User: What surface of the target does this binder cover? The target is a DUF7660 domain-containing protein from Flavobacterium, possibly one domain of it, and the binder is an antibody Fv.

Target: MDDDSNELHDALQNIKSRSDFEAFMNALVKDYTENKETWDNDTLKSFLEALHGFNYNSENDRPSWKAFGEMLYAARLYE

Starting design: VH: EVQLVESGGGLVQPKGSLKLSCATSGFTFSKHIMHWVRQAPGKDLEWVARIENSRLSYATYYAASVKDRITISRDDSQSMLYLEMNSLRSEDTAMYYCVRQSLVKGSRGMDFWGQGTTLTVSS VL: EIQMTQTTSSLSASLGDRVTISCRASQDVGEYLNWYQQQPDGAVKLLIYYASKLQSGVPSRFSGSGSGTDYSLTITNLEQEDIATYFCQQAFTPISTFGGGTKLEIK

Computed backbone of the complex, before any changes:
């Protein structure tokens, strides 16, 4: 089992508040530090481009801490 | 050898339903983002649908022309891709291609295409 | 959806020629622009990805260029097997779109 993948995903799913988002951000930075090879978008340019393209015409027009987490989570992997 | 083999096409009546299948082999199916692309006779390529792998929770995306009538799905244990189509219209008549997305970082290219299966919706 | 326009639907050229096929996006696609070749029998092959990178196994006489909204595919030393229809495709957003295609014919 890939515990690092589960830890970040669980942190994402648990976001309800700003403090939950802080916990998610800690897990995200840890994941980059420890598991960078699993990130498809591991440069600043590729990550920002993925963040932009992934969210173009998104049906979700309500900002929330959960939505911010989801965008960042996806930007690691969206291609 | 990479193979993508579509099946399940045929003749259907308007408002009918059909499920296309794509059997894959020769690569690690579960790692790939998968697409369906169609081409009506004598017309241009039209992207139809995309399904993510498990890392983005199998999220799905659809062309506006087919949204709410079509469902893309996958079975990673059997290395199968599916396209379920409902409320069929004459404009859905096309060759349907099963398409693999490349794993080359930054590519996002569709690097292997099946031979296609033909869906004909009678007028 | 992002619209991809190939204004030239058909192009005639001679063997050995250099040809350029254009593609315009309705918005900046961040160089996530791919080119495909469709043979007369219907077989489709990826040629160029990320605007200018050559897919493995594709001859170096194919090249891609462009940025922002304007992209081009160039074929030098045109050969008989290059008779095909060429499509551009944006992969910037999860909802992808193809251009209308440019059919290349020999004079």
């Amino acid at each position: 089992m890939d515990d690092d993948s589960n830890e970040l995903h669980d942190a994402l799913q648990n976001i309800k508040s700003r403090s939950d988002f802080e916990a998610f951000m800690n897990a995200l930075v840890k994941d980059y530090t420890e598991n960078k090879e699993t990130w498809d978008n591991d440069t600043l340019k590729s990550f920002l481009e993925a963040l932009h393209g992934f969210n173009y015409n998104s049906e979700n027009d309500r900002p929330s801490w959960k939505a911010f987490g989801e965008m960042l989570y996806a930007a690691r992997l969206y291609e | 050898e990479v193979q993508l083999v579509e099946s399940g096409g045929g003749l259907v009546q308007p408002k009918g339903s059909l499920k296309l299948s794509c059997a894959t082999s020769g690569f690690t199916f579960s790692k790939h983002i998968m697409h369906w692309v169609r081409q009506a006779p004598g017309k241009d390529l039209e992207w139809v649908a995309r399904i993510e792998n498990s890392r983005l929770s199998y999220a799905t995306y659809y062309a506006a022309s087919v949204k709410d009538r079509i469902t893309i799905s996958r079975d990673d244990s059997q290395s199968m891709l599916y396209l379920e189509m409902n409320s069929l219209r004459s404009e859905d008549t096309a060759m349907y291609y099963c398409v693999r997305q490349s794993l080359v970082k930054g590519s996002r290219g569709m690097d292997f295409w099946g031979q296609g299966t033909t869906l004909t919706v009678s007028s | 959806e992002i619209q991809m326009t190939q204004t030239t639907s058909s192009l005639s050229a001679s063997l050995g020629d250099r040809v350029t096929i254009s593609c315009r996006a309705s918005q900046d696609v961040g160089e996530y622009l791919n080119w495909y070749q469709q043979q007369p029998d219907g077989a489709v092959k990826l040629l160029i990805y990320y605007a200018s990178k050559l897919q493995s196994g594709v001859p170096s006489r194919f090249s891609g260029s462009g940025s922002g909204t304007d992209y081009s595919l160039t074929i030098t030393n045109l050969e008989q097997e290059d008779i095909a229809t060429y499509f551009c495709q944006q992969a910037f957003t999860p909802i992808s779109t193809f251009g209308g295609g440019t059919k290349l014919e020999i004079k």

Reply: It covers the target's terminal Y78 and E79, the helical residues just before them, an acidic loop around D40, and a helical face running from K45 to Y56. The heavy chain lies mainly toward the loop and terminus, the light chain along that face. Numbering is sequential along each chain, with antibody residues marked heavy or light and the rest belonging to the target. All structures and binding effects here are inferred by computation, not observed.

User: The first trial is heavy R108V, in CDR-H3. What happens?

Reply: Predicted affinity decreases sharply, so the starting sequence remains the working design. The arginine lies against Y78 and E79, whereas the valine variant cannot be placed reliably on the target. A short, branched side chain probably lacks both the reach and the positive charge that suit this acidic terminus.

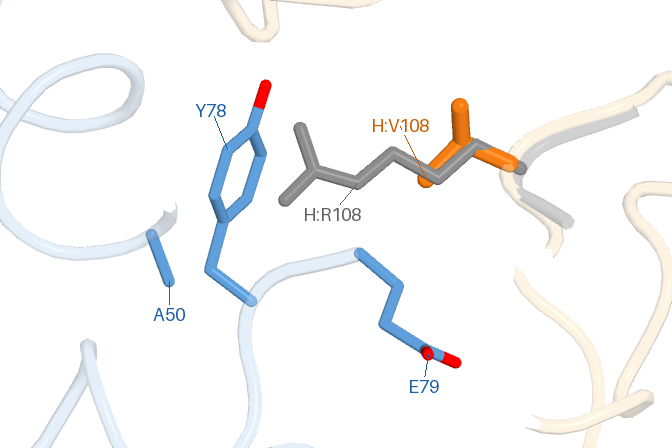
Heavy R108V overlaid on the starting pose near A50, Y78 and E79, with the old side chain gray, the new one orange and target residues blue. The close-ups each come from a single predicted structure, whose polar contacts are dashed; the description keeps to bonds found in a majority of the models.

User: What about light A91E, in CDR-L3?

Reply: It is computed to be strongly unfavorable and is dropped. The alanine only grazes Y78, and with glutamate the binding geometry becomes uncertain. Losing so faint a contact explains little, but extra bulk and negative charge may fit poorly here.

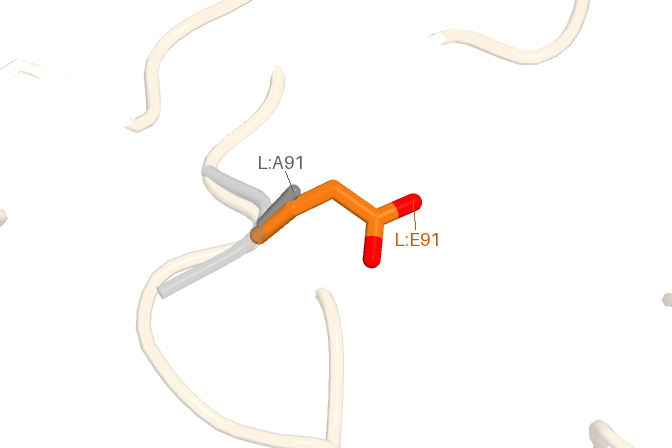
Light A91E overlaid on the starting pose, with no target residue close enough to draw.

User: And heavy S57F, in CDR-H2?

Reply: The predicted effect is positive, and the mutation enters the working design. Serine has no lasting contact with the target, while phenylalanine reaches H9 and Y73. Its ring appears to extend the interface onto helical surface that serine is too short to use.

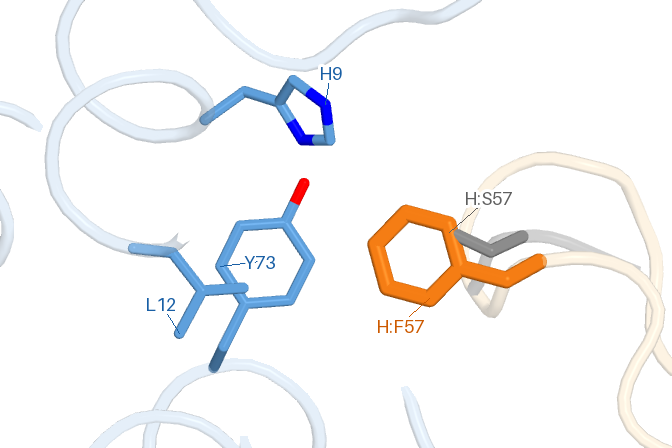
Heavy S57F with target H9, L12 and Y73.

User: How does light G30F, in CDR-L1, compare with that?

Reply: This variant is more likely to bind, by the model, and becomes the working design. Glycine just brushes E49, but phenylalanine rests against both E49 and H52, probably covering more of that helix. Elsewhere, heavy F57 adds a contact with L12.

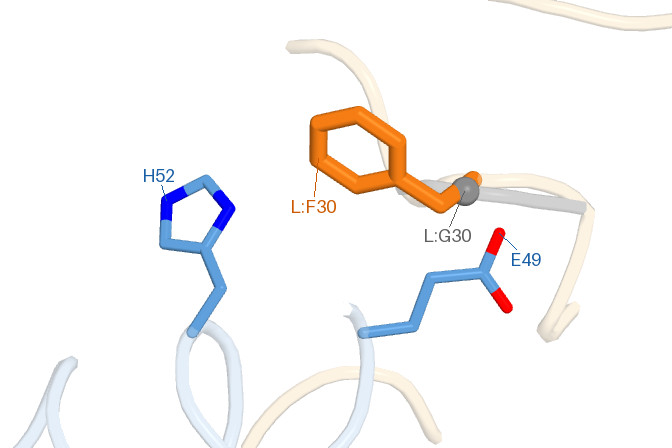
Light G30F with target E49 and H52.

User: What comes of combining heavy Q101T in CDR-H3 with light A91L, F92G and T93N in CDR-L3?

Reply: The combination is far inferior by the score and is discarded. In the working design, heavy Q101 hydrogen-bonds to the E79 backbone, light A91 skims Y78, light F92 covers H52 and G53, and light T93 meets Y56. Those last two also bond to Y78 through their backbones. The variant has no dependable placement. Disturbing so much around the terminus may be responsible, but no single mutation can be blamed.

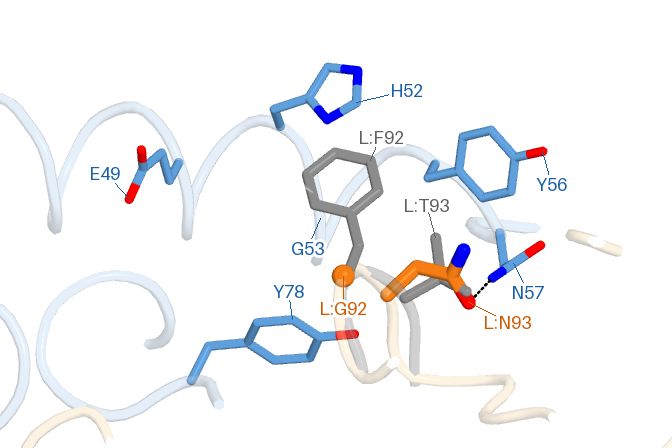
Light T93N and F92G with target E49, H52, G53, Y56, N57 and Y78.

User: What does light F92N do on its own?

Reply: Predicted affinity decreases, so phenylalanine stays. Asparagine preserves the backbone hydrogen bond to Y78 but gives up H52 and G53, and light I95 loses its hydrogen bond and packing with N57. Because glycine has no side chain, G53 leaves room on the helix that a ring probably fills better than a small amide.

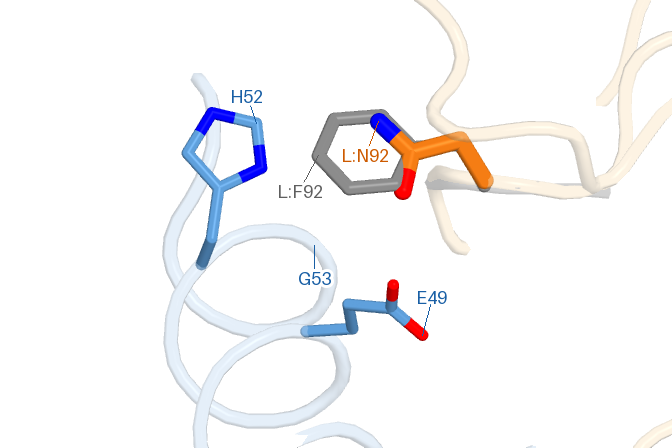
Light F92N with target E49, H52 and G53.

User: How about heavy R55L, F57N and K105Y together with light Y32D?

Reply: The predicted effect is strongly negative, and none is kept. Beforehand, heavy R55 forms a salt bridge with D4, bonds to the T38 backbone and touches L77, though it sits near the like-charged R76. Heavy F57 covers H9, L12 and Y73, heavy K105 engages the W39 backbone and D40, and light Y32 bonds to E49. Afterward, the model finds no trustworthy arrangement. Removing two positive charges and adding a negative one plausibly suits this acidic surface poorly, although the individual effects are unresolved.

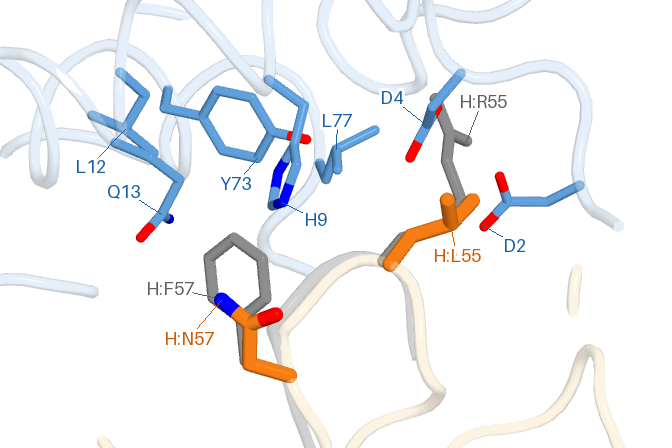
Heavy R55L and F57N overlaid on the working design's pose, near D2, D4, H9, L12, Q13, Y73 and L77.

User: And heavy N53T and G106R with light L33V and T93V?

Reply: This set is computed to be favorable, and all four join the working design. Heavy G106 offers only a backbone hydrogen bond to E79. Arginine keeps it, adds a salt bridge to E79, bonds to N41 and the D40 backbone, and lies against S46. Light V93 retains threonine's Y56 contact and backbone bond to Y78 while adding G53 and N57, and heavy Y61 also reaches N57. Heavy position 53 and light position 33 make no persistent target contact before or after. The arginine's charge and valine's closer fit are plausible contributors, but neither is tested alone.

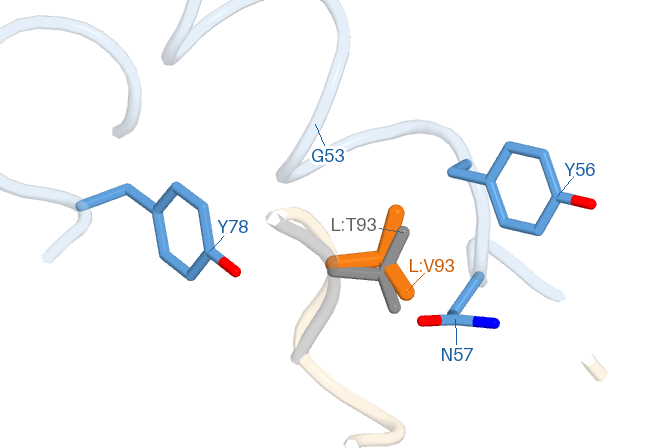
Light T93V with target G53, Y56, N57 and Y78.

User: What is the result of heavy I33M, S54N and L56I plus light I95E?

Reply: The variant is much less likely to bind, by the model, so the working design stands. Heavy M33 touches E79 more fully than isoleucine does, while heavy N54 loses serine's faint contact with D2. Heavy I56 keeps L77 but trades A74 for F54. Light E95 hydrogen-bonds to N57 in place of isoleucine's backbone bond and packing, and heavy Y61, light V93 and light P94 all lose N57. That loosening could matter, though the cause cannot be assigned to one mutation.

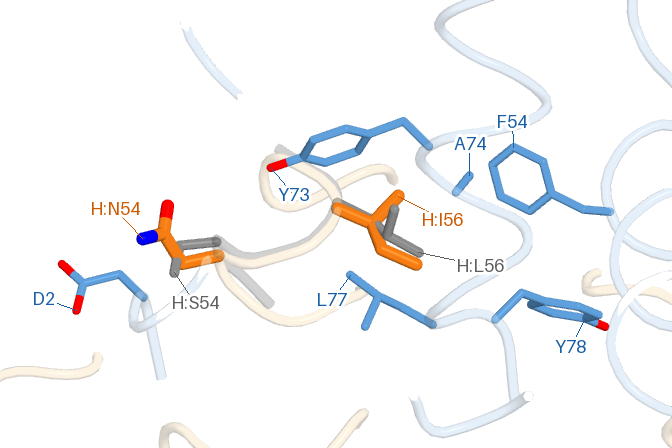
Heavy L56I and S54N with target D2, F54, Y73, A74, L77 and Y78.

User: What happens with heavy S107P, in CDR-H3?

Reply: It is inferior by the score and is set aside. Serine and proline both merely brush E79, but neighboring heavy R106 loses its hydrogen bond to N41 and its salt bridge to E79. Proline's constrained backbone may shift the loop that positions the arginine.

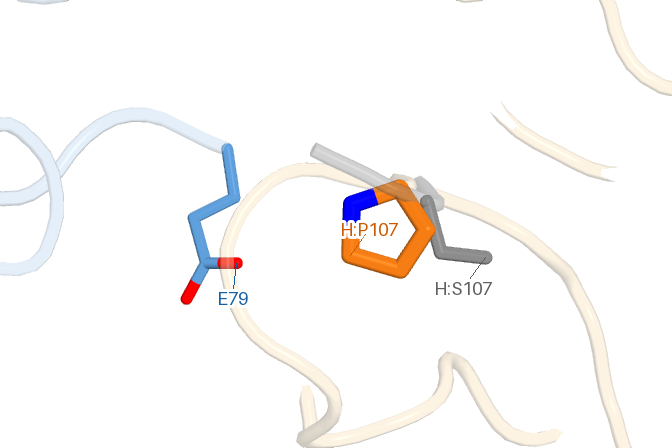
Heavy S107P with target E79.

User: What about heavy F57D?

Reply: Predicted affinity is about unchanged, and the working design keeps phenylalanine. Aspartate gives up L12 and Y73 but still touches H9 and hydrogen-bonds to it, while heavy L56 picks up Y73. These gains may offset the lost ring, suggesting that the position need not be aromatic.

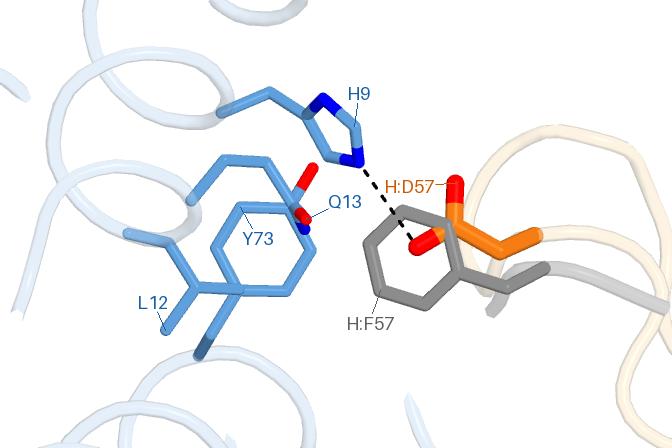
Heavy F57D with target H9, L12, Q13 and Y73.

User: And heavy L56S, next door in CDR-H2?

Reply: The predicted effect is large and negative, so leucine stays. It nestles against A74 and L77, whereas serine scarcely reaches L77. Heavy R50 also loses Y78, heavy Y61 loses N57, heavy R106 loses its bond to N41, and heavy R55 ends up near the positive R76. Leucine seems to be a hydrophobic anchor that helps seat the wider interface.

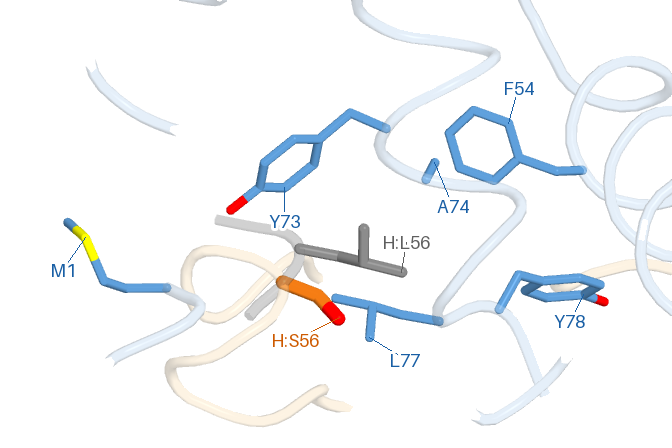
Heavy L56S with target M1, F54, Y73, A74, L77 and Y78.

User: How does light Y32E, in CDR-L1, fare?

Reply: It is computed to be unfavorable and is not carried forward. Tyrosine leans on E49 and hydrogen-bonds to it, while glutamate holds no stable target contact, possibly because the two carboxylates repel. Heavy R106 also loses hydrogen bonds to D40, N41 and E79.

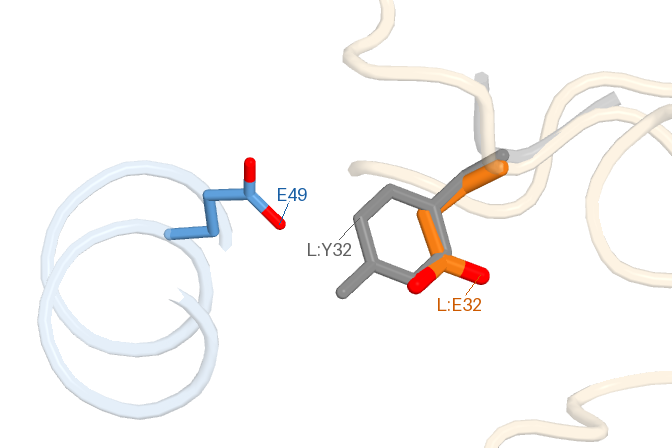
Light Y32E with target E49.

User: What does heavy S107N do?

Reply: By the model, it is about as likely to bind as the working design, which retains serine. Asparagine likewise only skims E79, and a new salt bridge from heavy R108 to E79 brings no clear predicted benefit. Unlike proline, this flexible polar residue appears to be tolerated by the loop.

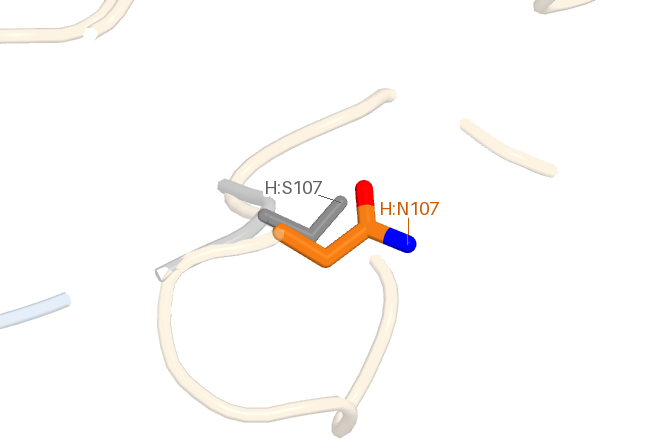
Heavy S107N, with no target residue close enough to draw.

User: And heavy F57Y?

Reply: The predicted effect is roughly neutral, so phenylalanine remains. Tyrosine keeps H9 and Y73 and hydrogen-bonds to both, but loses L12. Phenylalanine, aspartate and tyrosine all reach H9, unlike the original serine, so engaging that residue may matter more than the particular chemistry.

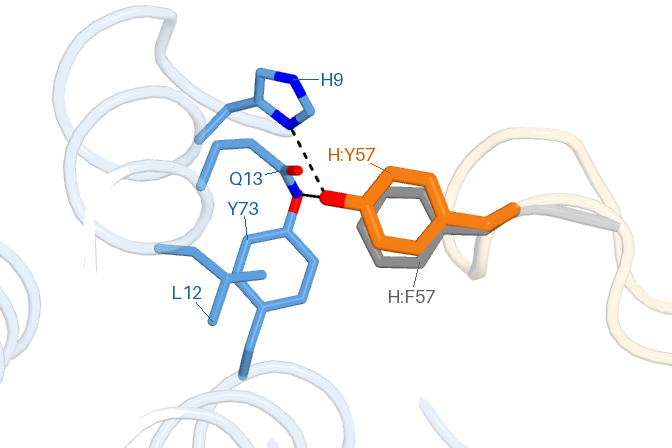
Heavy F57Y with target H9, L12, Q13 and Y73.

User: Which design is best overall?

Reply: The one from the eighth trial, carrying heavy N53T, S57F and G106R and light G30F, L33V and T93V. Its predicted affinity is far above that of the start, and its interface is modelled with confidence.

Final design: VH: EVQLVESGGGLVQPKGSLKLSCATSGFTFSKHIMHWVRQAPGKDLEWVARIETSRLFYATYYAASVKDRITISRDDSQSMLYLEMNSLRSEDTAMYYCVRQSLVKRSRGMDFWGQGTTLTVSS VL: EIQMTQTTSSLSASLGDRVTISCRASQDVFEYVNWYQQQPDGAVKLLIYYASKLQSGVPSRFSGSGSGTDYSLTITNLEQEDIATYFCQQAFVPISTFGGGTKLEIK

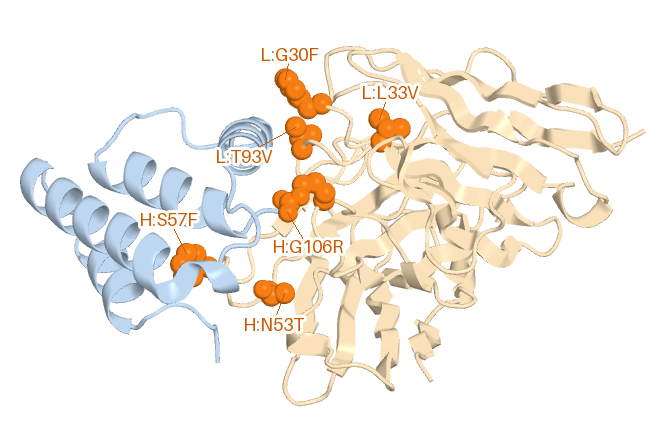
The whole final complex, with the target pale blue, the binder pale orange and side chains that differ from the start as orange spheres.

User: So what does this target want from a binder?

Reply: The predictions favor long, positive side chains around the acidic loop and terminus. Heavy R108 has the clearest individual support, while heavy R106, part of a favorable group, links D40 and N41 to E79. Heavy R50, R55, Q101 and K105 also hydrogen-bond to this region, though none is tested alone.

On the helices, the predictions favor leucine at heavy 56 against A74 and L77, and aromatic rings at light 30, 32 and 92 across E49, H52 and G53. Heavy 57 should reach H9, with phenylalanine, tyrosine and aspartate computed to be comparable. Light V93, P94 and I95 fit around N57, and backbone bonds from light 92 and 93 hold Y78.

They argue against glutamate at light 32 or 91, proline at heavy 107, and shrinking heavy L56, heavy R108 or light F92.